Student: The target is a Nudix hydrolase domain-containing protein from Alteromonadaceae.

Target sequence: MDKTTFFSRFHCQTARHSEPDYPLRHSARQAAVMMTLFGEDELEMLFTVRASHLRHHGGQISFPGGGREPADSDLLATALRECEEEIALPASHITPVGQLSPYKTISGFEVTPFIGWTAQLPALNADPSEVESIFSVPLAHLIHPANQHVHWVNRHGRDFPIYFIPWTDKLIWGATAAFIRNLSHLLRV

Starting minibinder: QDDDDYDFLFGSLLSPESVREFQRRTREMRRELEEEGVDEEVMREELGRRMIALFLALAARDQ

Structure prediction before any mutation:
Amino acid sequence: MDKTTFFSRFHCQTARHSEPDYPLRHSARQAAVMMTLFGEDELEMLFTVRASHLRHHGGQISFPGGGREPADSDLLATALRECEEEIALPASHITPVGQLSPYKTISGFEVTPFIGWTAQLPALNADPSEVESIFSVPLAHLIHPANQHVHWVNRHGRDFPIYFIPWTDKLIWGATAAFIRNLSHLLRV
Amino acid sequence: QDDDDYDFLFGSLLSPESVREFQRRTREMRRELEEEGVDEEVMREELGRRMIALFLALAARDQ
């Protein structure tokens, strides 16, 4: 999918689809991620592999992002700050495009995914304390229904969907895959 | 950075040991399919299926 088609479809939608998420028992902590697209004719989306030494979620595939901090003026500022901290992608290189509906995670967060675009990525630098590696996937692959999978599992008497998007020897899953599924619904039609 | 900065994205479905096993075994799966000489379309589809199956098996084991 090219940039022009993406922008046209993304901005023409008046309703946001949201995949089933987790009901929150308490006040949700707020977080944001940056779903960065780059290129012109064949858009690609940027991902990180979480550093393997981290206590939780090491080796998992995600977007740059984190919890809102008091100094952040809004959640977009959170997403942009985390991009610069985790992969050295400056906010000045990212054109904000929009956002997806907030998604409630099993860990008790409400996550707002933001969409950003750049014509060309600058040199990136993974912060090894948080990020093992950086990679990209063609947007066309991510949004194609044949590459999107759901599997329902029972845990402690409750059914939960697990979302998957395989790419080469990498497996995008969970909330990261759910954000991509929500985006793909806006880009269809 | 603090591990808590990433808790917002994921529940803990795989233990750290299972994540390392998943990564190791997916590399082995790819190597085995390459040695079998399957074409790229079969590689992509079969590797994807095997990775999902492995993930679900490890998640059930860690439950």

Tutor: Every structure and outcome here is computed rather than measured.

Student: What does D3N+I52T do?

Tutor: The binder's loop residue Asp3 has no steady contact, while Ile52, in helix 2, rests against target His149 and Phe164. The design ranks far worse than the start. Thr52 keeps only Phe164, and binder Phe55 loses target Ile162. Threonine is probably too small and polar for this aromatic patch, though the mutations are not separated.

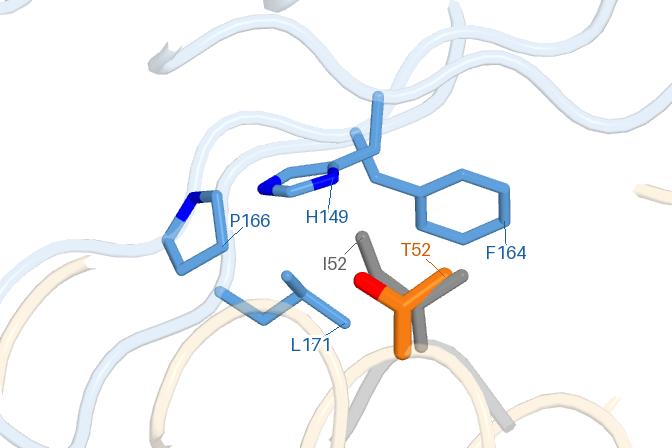
I52T beside target His149 and Phe164, with the old side chain gray, the new one orange and target residues blue. The close-ups each come from a single predicted structure, whose polar contacts are dashed; the text follows the consensus of the predictions, so the two can differ.

Student: And R30H+L56H?

Tutor: Arg30, in helix 1, forms a salt bridge with target Asp169, and Leu56, in helix 2, meets target His151 and Phe164. Predicted affinity is much lower. The histidines keep those neighbors, but the salt bridge disappears and the binder shifts. Lost charge pairing or added polarity at 56 could be responsible.

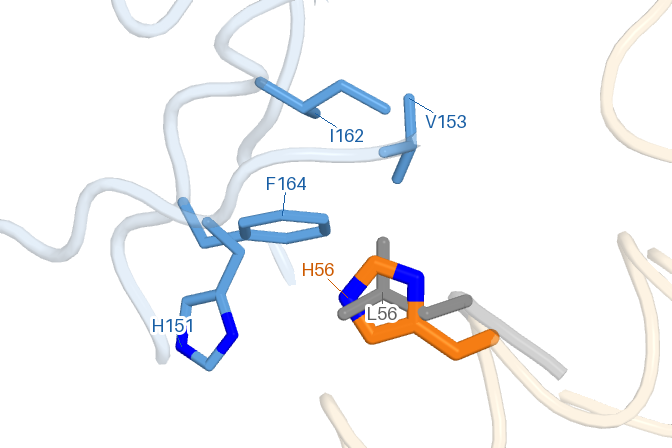
L56H with target His151 and Phe164.

Student: What about Q1D+D3M+F8E?

Tutor: Gln1 and Asp3 have no stable partners, but the loop's Phe8 nestles among target Ala31, Val33, Phe109 and Val111. The ranking hardly changes, so the start remains the running best. The binder moves, and none of the new residues holds a contact. Phe8 apparently matters less than its snug fit suggests.

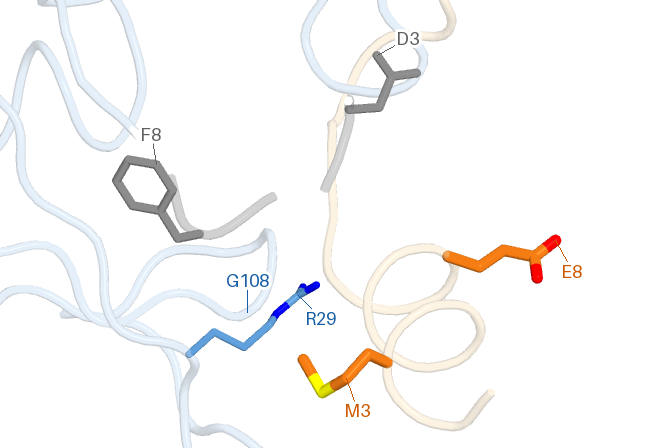
F8E and D3M near target Arg29 and Gly108, with the old binder laid onto the new pose.

Student: How does D3V+R30Y fare?

Tutor: It replaces the unengaged Asp3 and the arginine paired with target Asp169. Predicted affinity is about the same. Val3 stays free, and Tyr30 lies against target Thr168 and Asp169. The salt bridge thus seems dispensable, perhaps because the ring's packing compensates.

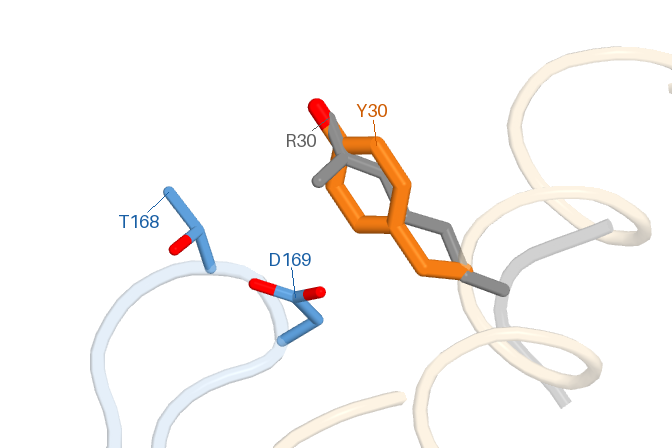
R30Y with target Thr168 and Asp169.

Student: And F8L+L13F?

Tutor: Phe8 fills the hydrophobic site around target Val33, and Leu13, also in the loop, touches target Ile162 and Trp173. This design ranks level with the running best. In a shifted pose, Leu8 retains target Phe109 and its backbone hydrogen-bonds to Ser107, while Phe13 keeps leucine's partners. The loop seems to accommodate different hydrophobic shapes.

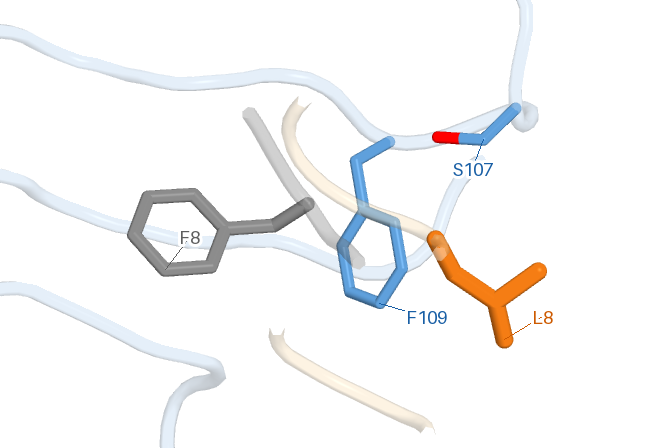
F8L near target Ser107 and Phe109, with the old binder laid onto the new pose.

Student: What happens with P16I+F22V+Q63L?

Tutor: In helix 1, Pro16 has no lasting contact and Phe22 leans on target Leu171. The terminal Gln63 lies against target Arg155. The design ranks far worse. Ile16 and Val22 hold no contacts, and Leu63 only grazes target Asn154. Valine is plausibly too short to reach Leu171, but the other mutations may contribute.

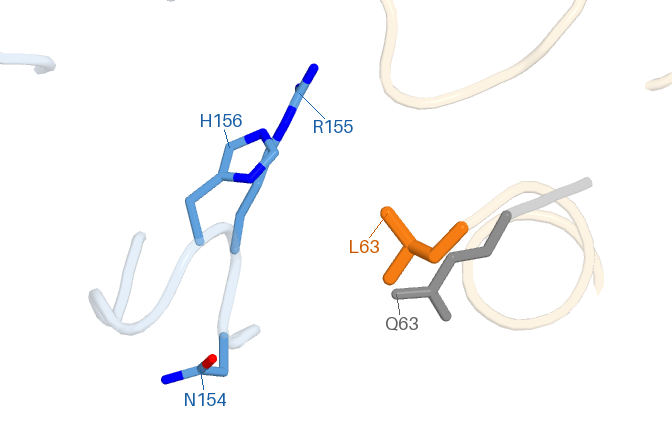
Q63L with target Asn154 and Arg155.

Student: What about G11L+R30K+F55R?

Tutor: The loop's Gly11 brushes target His57, Ile106 and Trp173, and Arg30 pairs with Asp169. Phe55, in helix 2, sits among target Ile162, Phe164, Leu171 and Trp173. Predicted affinity is lower. Leu11 reaches target Tyr22 and Gly174, but Lys30 loses the salt bridge and Arg55 keeps only Leu171 and Trp173. A charge likely suits that hydrophobic cluster poorly.

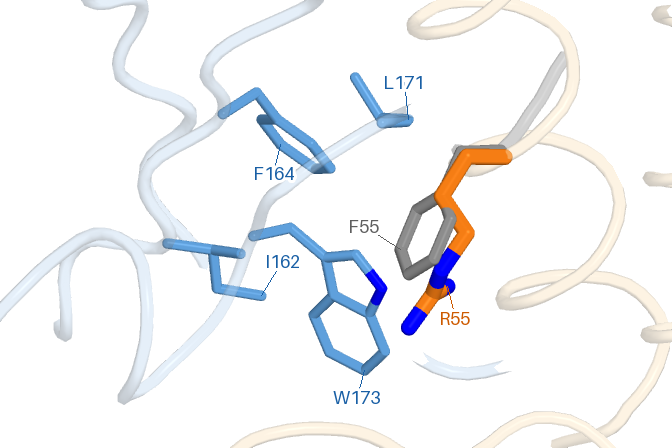
F55R with target Ile162, Phe164, Leu171 and Trp173.

Student: And L47Y+F55Y?

Tutor: Leu47, in helix 2, touches target Asp169, and Phe55 occupies that same cluster. The design ranks far below the running best. Tyr47 adds target Thr168, while Tyr55 loses Ile162 and Leu171. The site may have trouble burying a hydroxyl, although Tyr47 could share the cost.

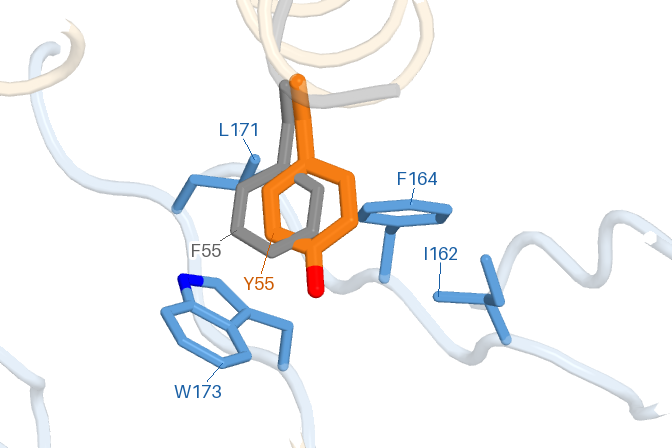
F55Y with target Ile162, Phe164, Leu171 and Trp173.

Student: What does S12D+Q23R do?

Tutor: The loop's Ser12 only skims target His57 and Arg155, and Gln23, in helix 1, skims Gly59. The design ranks better and becomes the running best. The pose shifts, with Asp12 hydrogen-bonding to target His57 and Arg23 forming a salt bridge with Glu132. Turning marginal contacts into complementary polar pairs probably helps, though neither mutation can claim the gain alone.

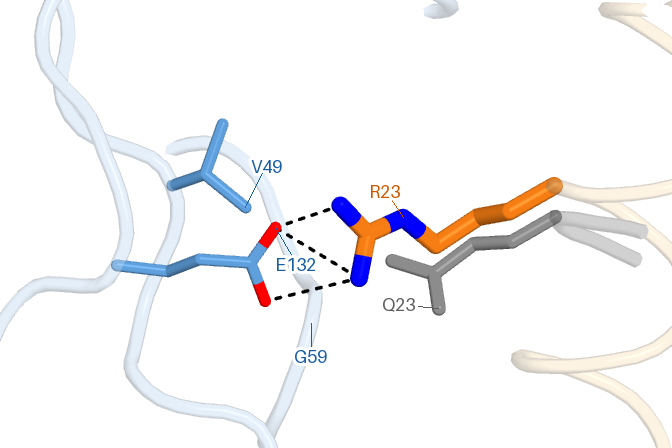
Q23R with target Gly59 and Glu132.

Student: Building on that, what about D3V+L13R+F55Y?

Tutor: Asp3 is still free, Leu13 now touches target Arg155, Phe160 and Ile162, and Phe55 holds its cluster. Predicted affinity drops. The binder shifts, Arg13 trades packing for likely repulsion from target Arg155, and Tyr55 again loses Ile162 and Leu171. That repeated loss strengthens the case for phenylalanine.

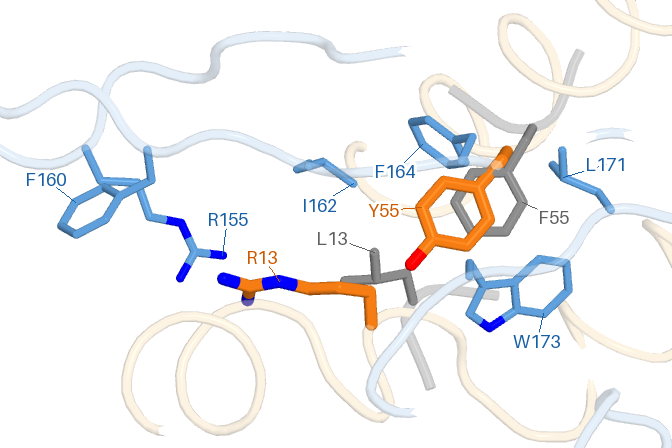
F55Y and L13R with target Arg155, Ile162, Leu171 and Trp173.

Student: And G11S+Q63A?

Tutor: Gly11 has no steady partner in the running best, and Gln63 rests on target Arg155. The ranking is essentially unchanged. In an altered pose, Ser11 meets target Ile106 and Ala63 still touches Arg155, suggesting that this contact does not need glutamine's amide.

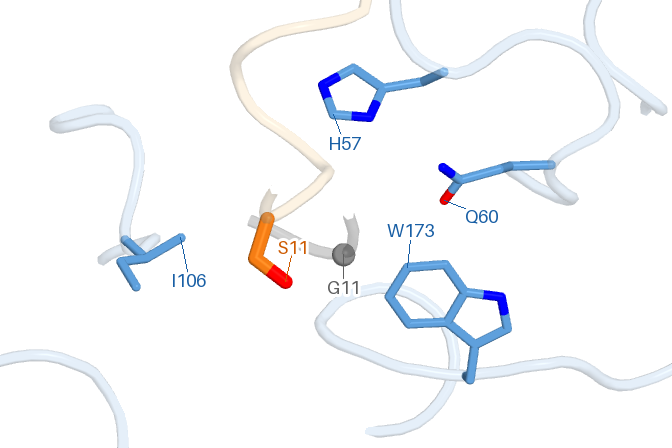
G11S with target His57 and Ile106.

Student: How about Y6R+L13F+G48S?

Tutor: The loop's Tyr6 is now unengaged, Leu13 lies by target Arg155, Phe160 and Ile162, and Gly48, in helix 2, grazes Pro166. Predicted affinity stays about level. The pose changes, with Arg6 brushing target Ile106 and Ser48 resting on Pro166. Phe13 meets target Val153, Arg155 and Ile162, and its backbone bonds to Arg155. These contacts do not explain the lack of gain.

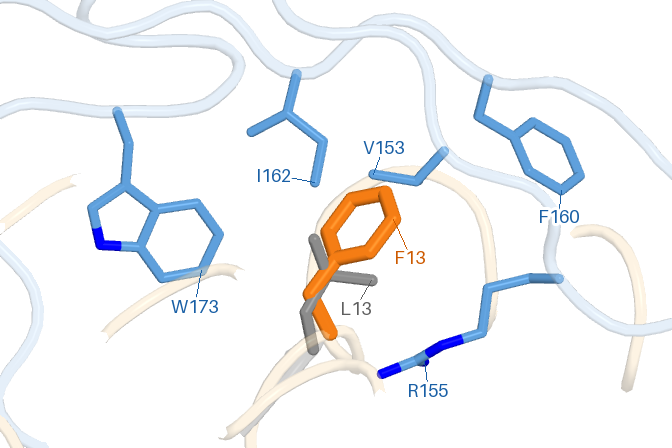
L13F with target Val153, Arg155 and Ile162.

Student: What does F10Y+T26V+R44N do?

Tutor: The loop's Phe10 touches target His57 and bonds to it through the backbone. Thr26, in helix 1, grazes target Asp169, and Arg44, in helix 2, has no steady contact. Predicted affinity is higher, making this the running best. The binder shifts, and Tyr10 only brushes target Gln60 and Trp173. Val26 settles against target Asp169, Asn44 against Thr168, and binder Val19 against Gln60. Better seating of the helices may explain the gain, but no mutation is isolated.

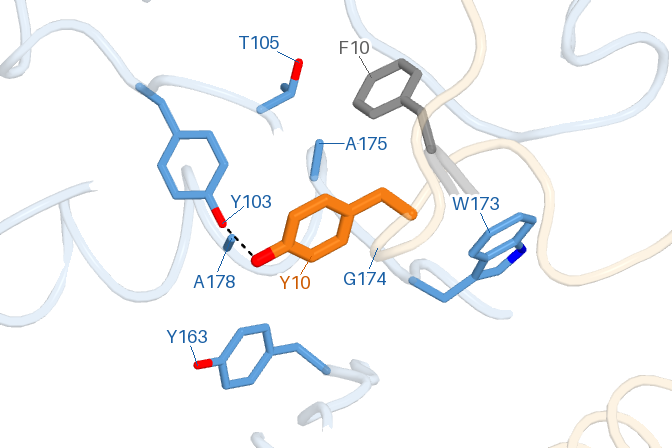
F10Y with target Trp173 and Gly174.

Student: And V19M+M51Q on top of that?

Tutor: Val19, in helix 1, touches target Gly59 and Gln60, while Met51, in helix 2, spans Asp169, Lys170 and Leu171. The design ranks about the same. Met19 keeps both partners. Gln51 loses Lys170 but hydrogen-bonds to the backbone of target Thr168, possibly an even trade.

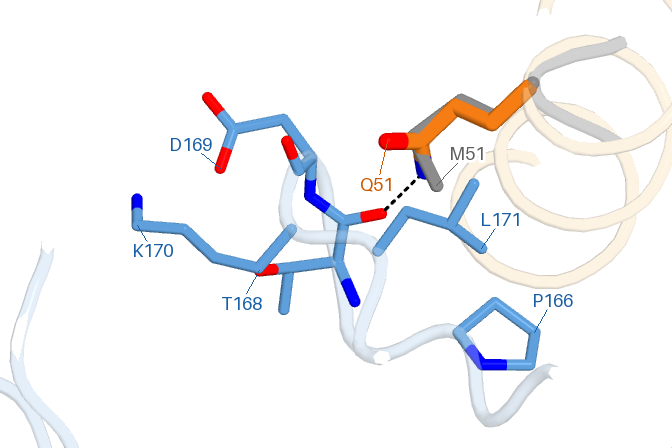
M51Q with target Thr168, Asp169, Lys170 and Leu171.

Student: What about Y6T+M51Q+L56Y?

Tutor: Tyr6 is free, Met51 spans target residues 169 to 171, and Leu56 meets His151 and Phe164. This design ranks worse. Thr6 hydrogen-bonds to target Arg50 and Gln51 behaves as before, but Tyr56 loses Phe164 and only skims His151. Since M51Q was tolerated alongside V19M, a poor fit of the bulkier, more polar ring at 56 is the likelier cause.

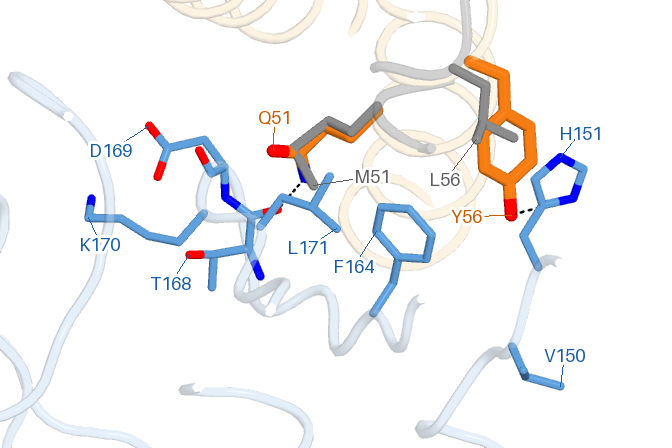
M51Q and L56Y with target His151, Phe164 and Thr168.

Student: Which design is best overall?

Tutor: The one carrying S12D+Q23R and F10Y+T26V+R44N. It ranks better than the start, and its interface is confidently predicted.

Final sequence: QDDDDYDFLYGDLLSPESVREFRRRVREMRRELEEEGVDEEVMNEELGRRMIALFLALAARDQ

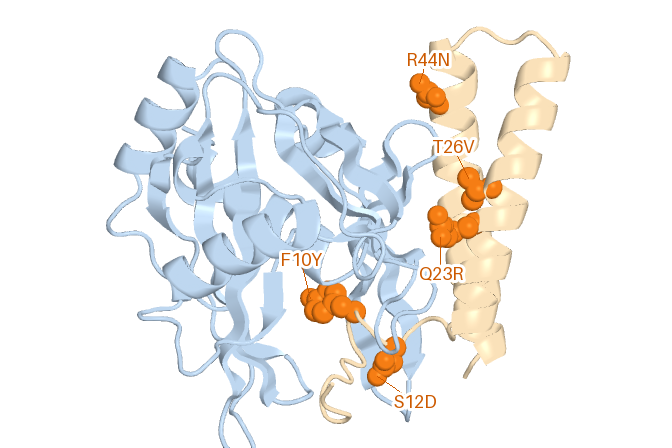
The final complex, with the target pale blue, the binder pale orange and side chains that differ from the start as orange spheres.

Student: What does this target want from a binder?

Tutor: The predictions favor a hydrophobic face on helix 2, with Ile52, Phe55 and Leu56 covering the target's strand surface around Phe164, and Phe22 from helix 1 reaching target Leu171. Around that core, they favor binder Arg23 opposite target Glu132, Asp12 in the loop, and Val26 and Asn44 beside target Asp169 and Thr168. These come in groups, so their individual worth is uncertain.

Binder position 30 accepts arginine or tyrosine, 51 methionine or glutamine, and 13 leucine or phenylalanine, while the N-terminal residues, including Phe8, appear forgiving. The predictions argue against polar or charged replacements at 52, 55 and 56, even tyrosine for Phe55, against shrinking Phe22, and against a positive charge at 13 beside target Arg155.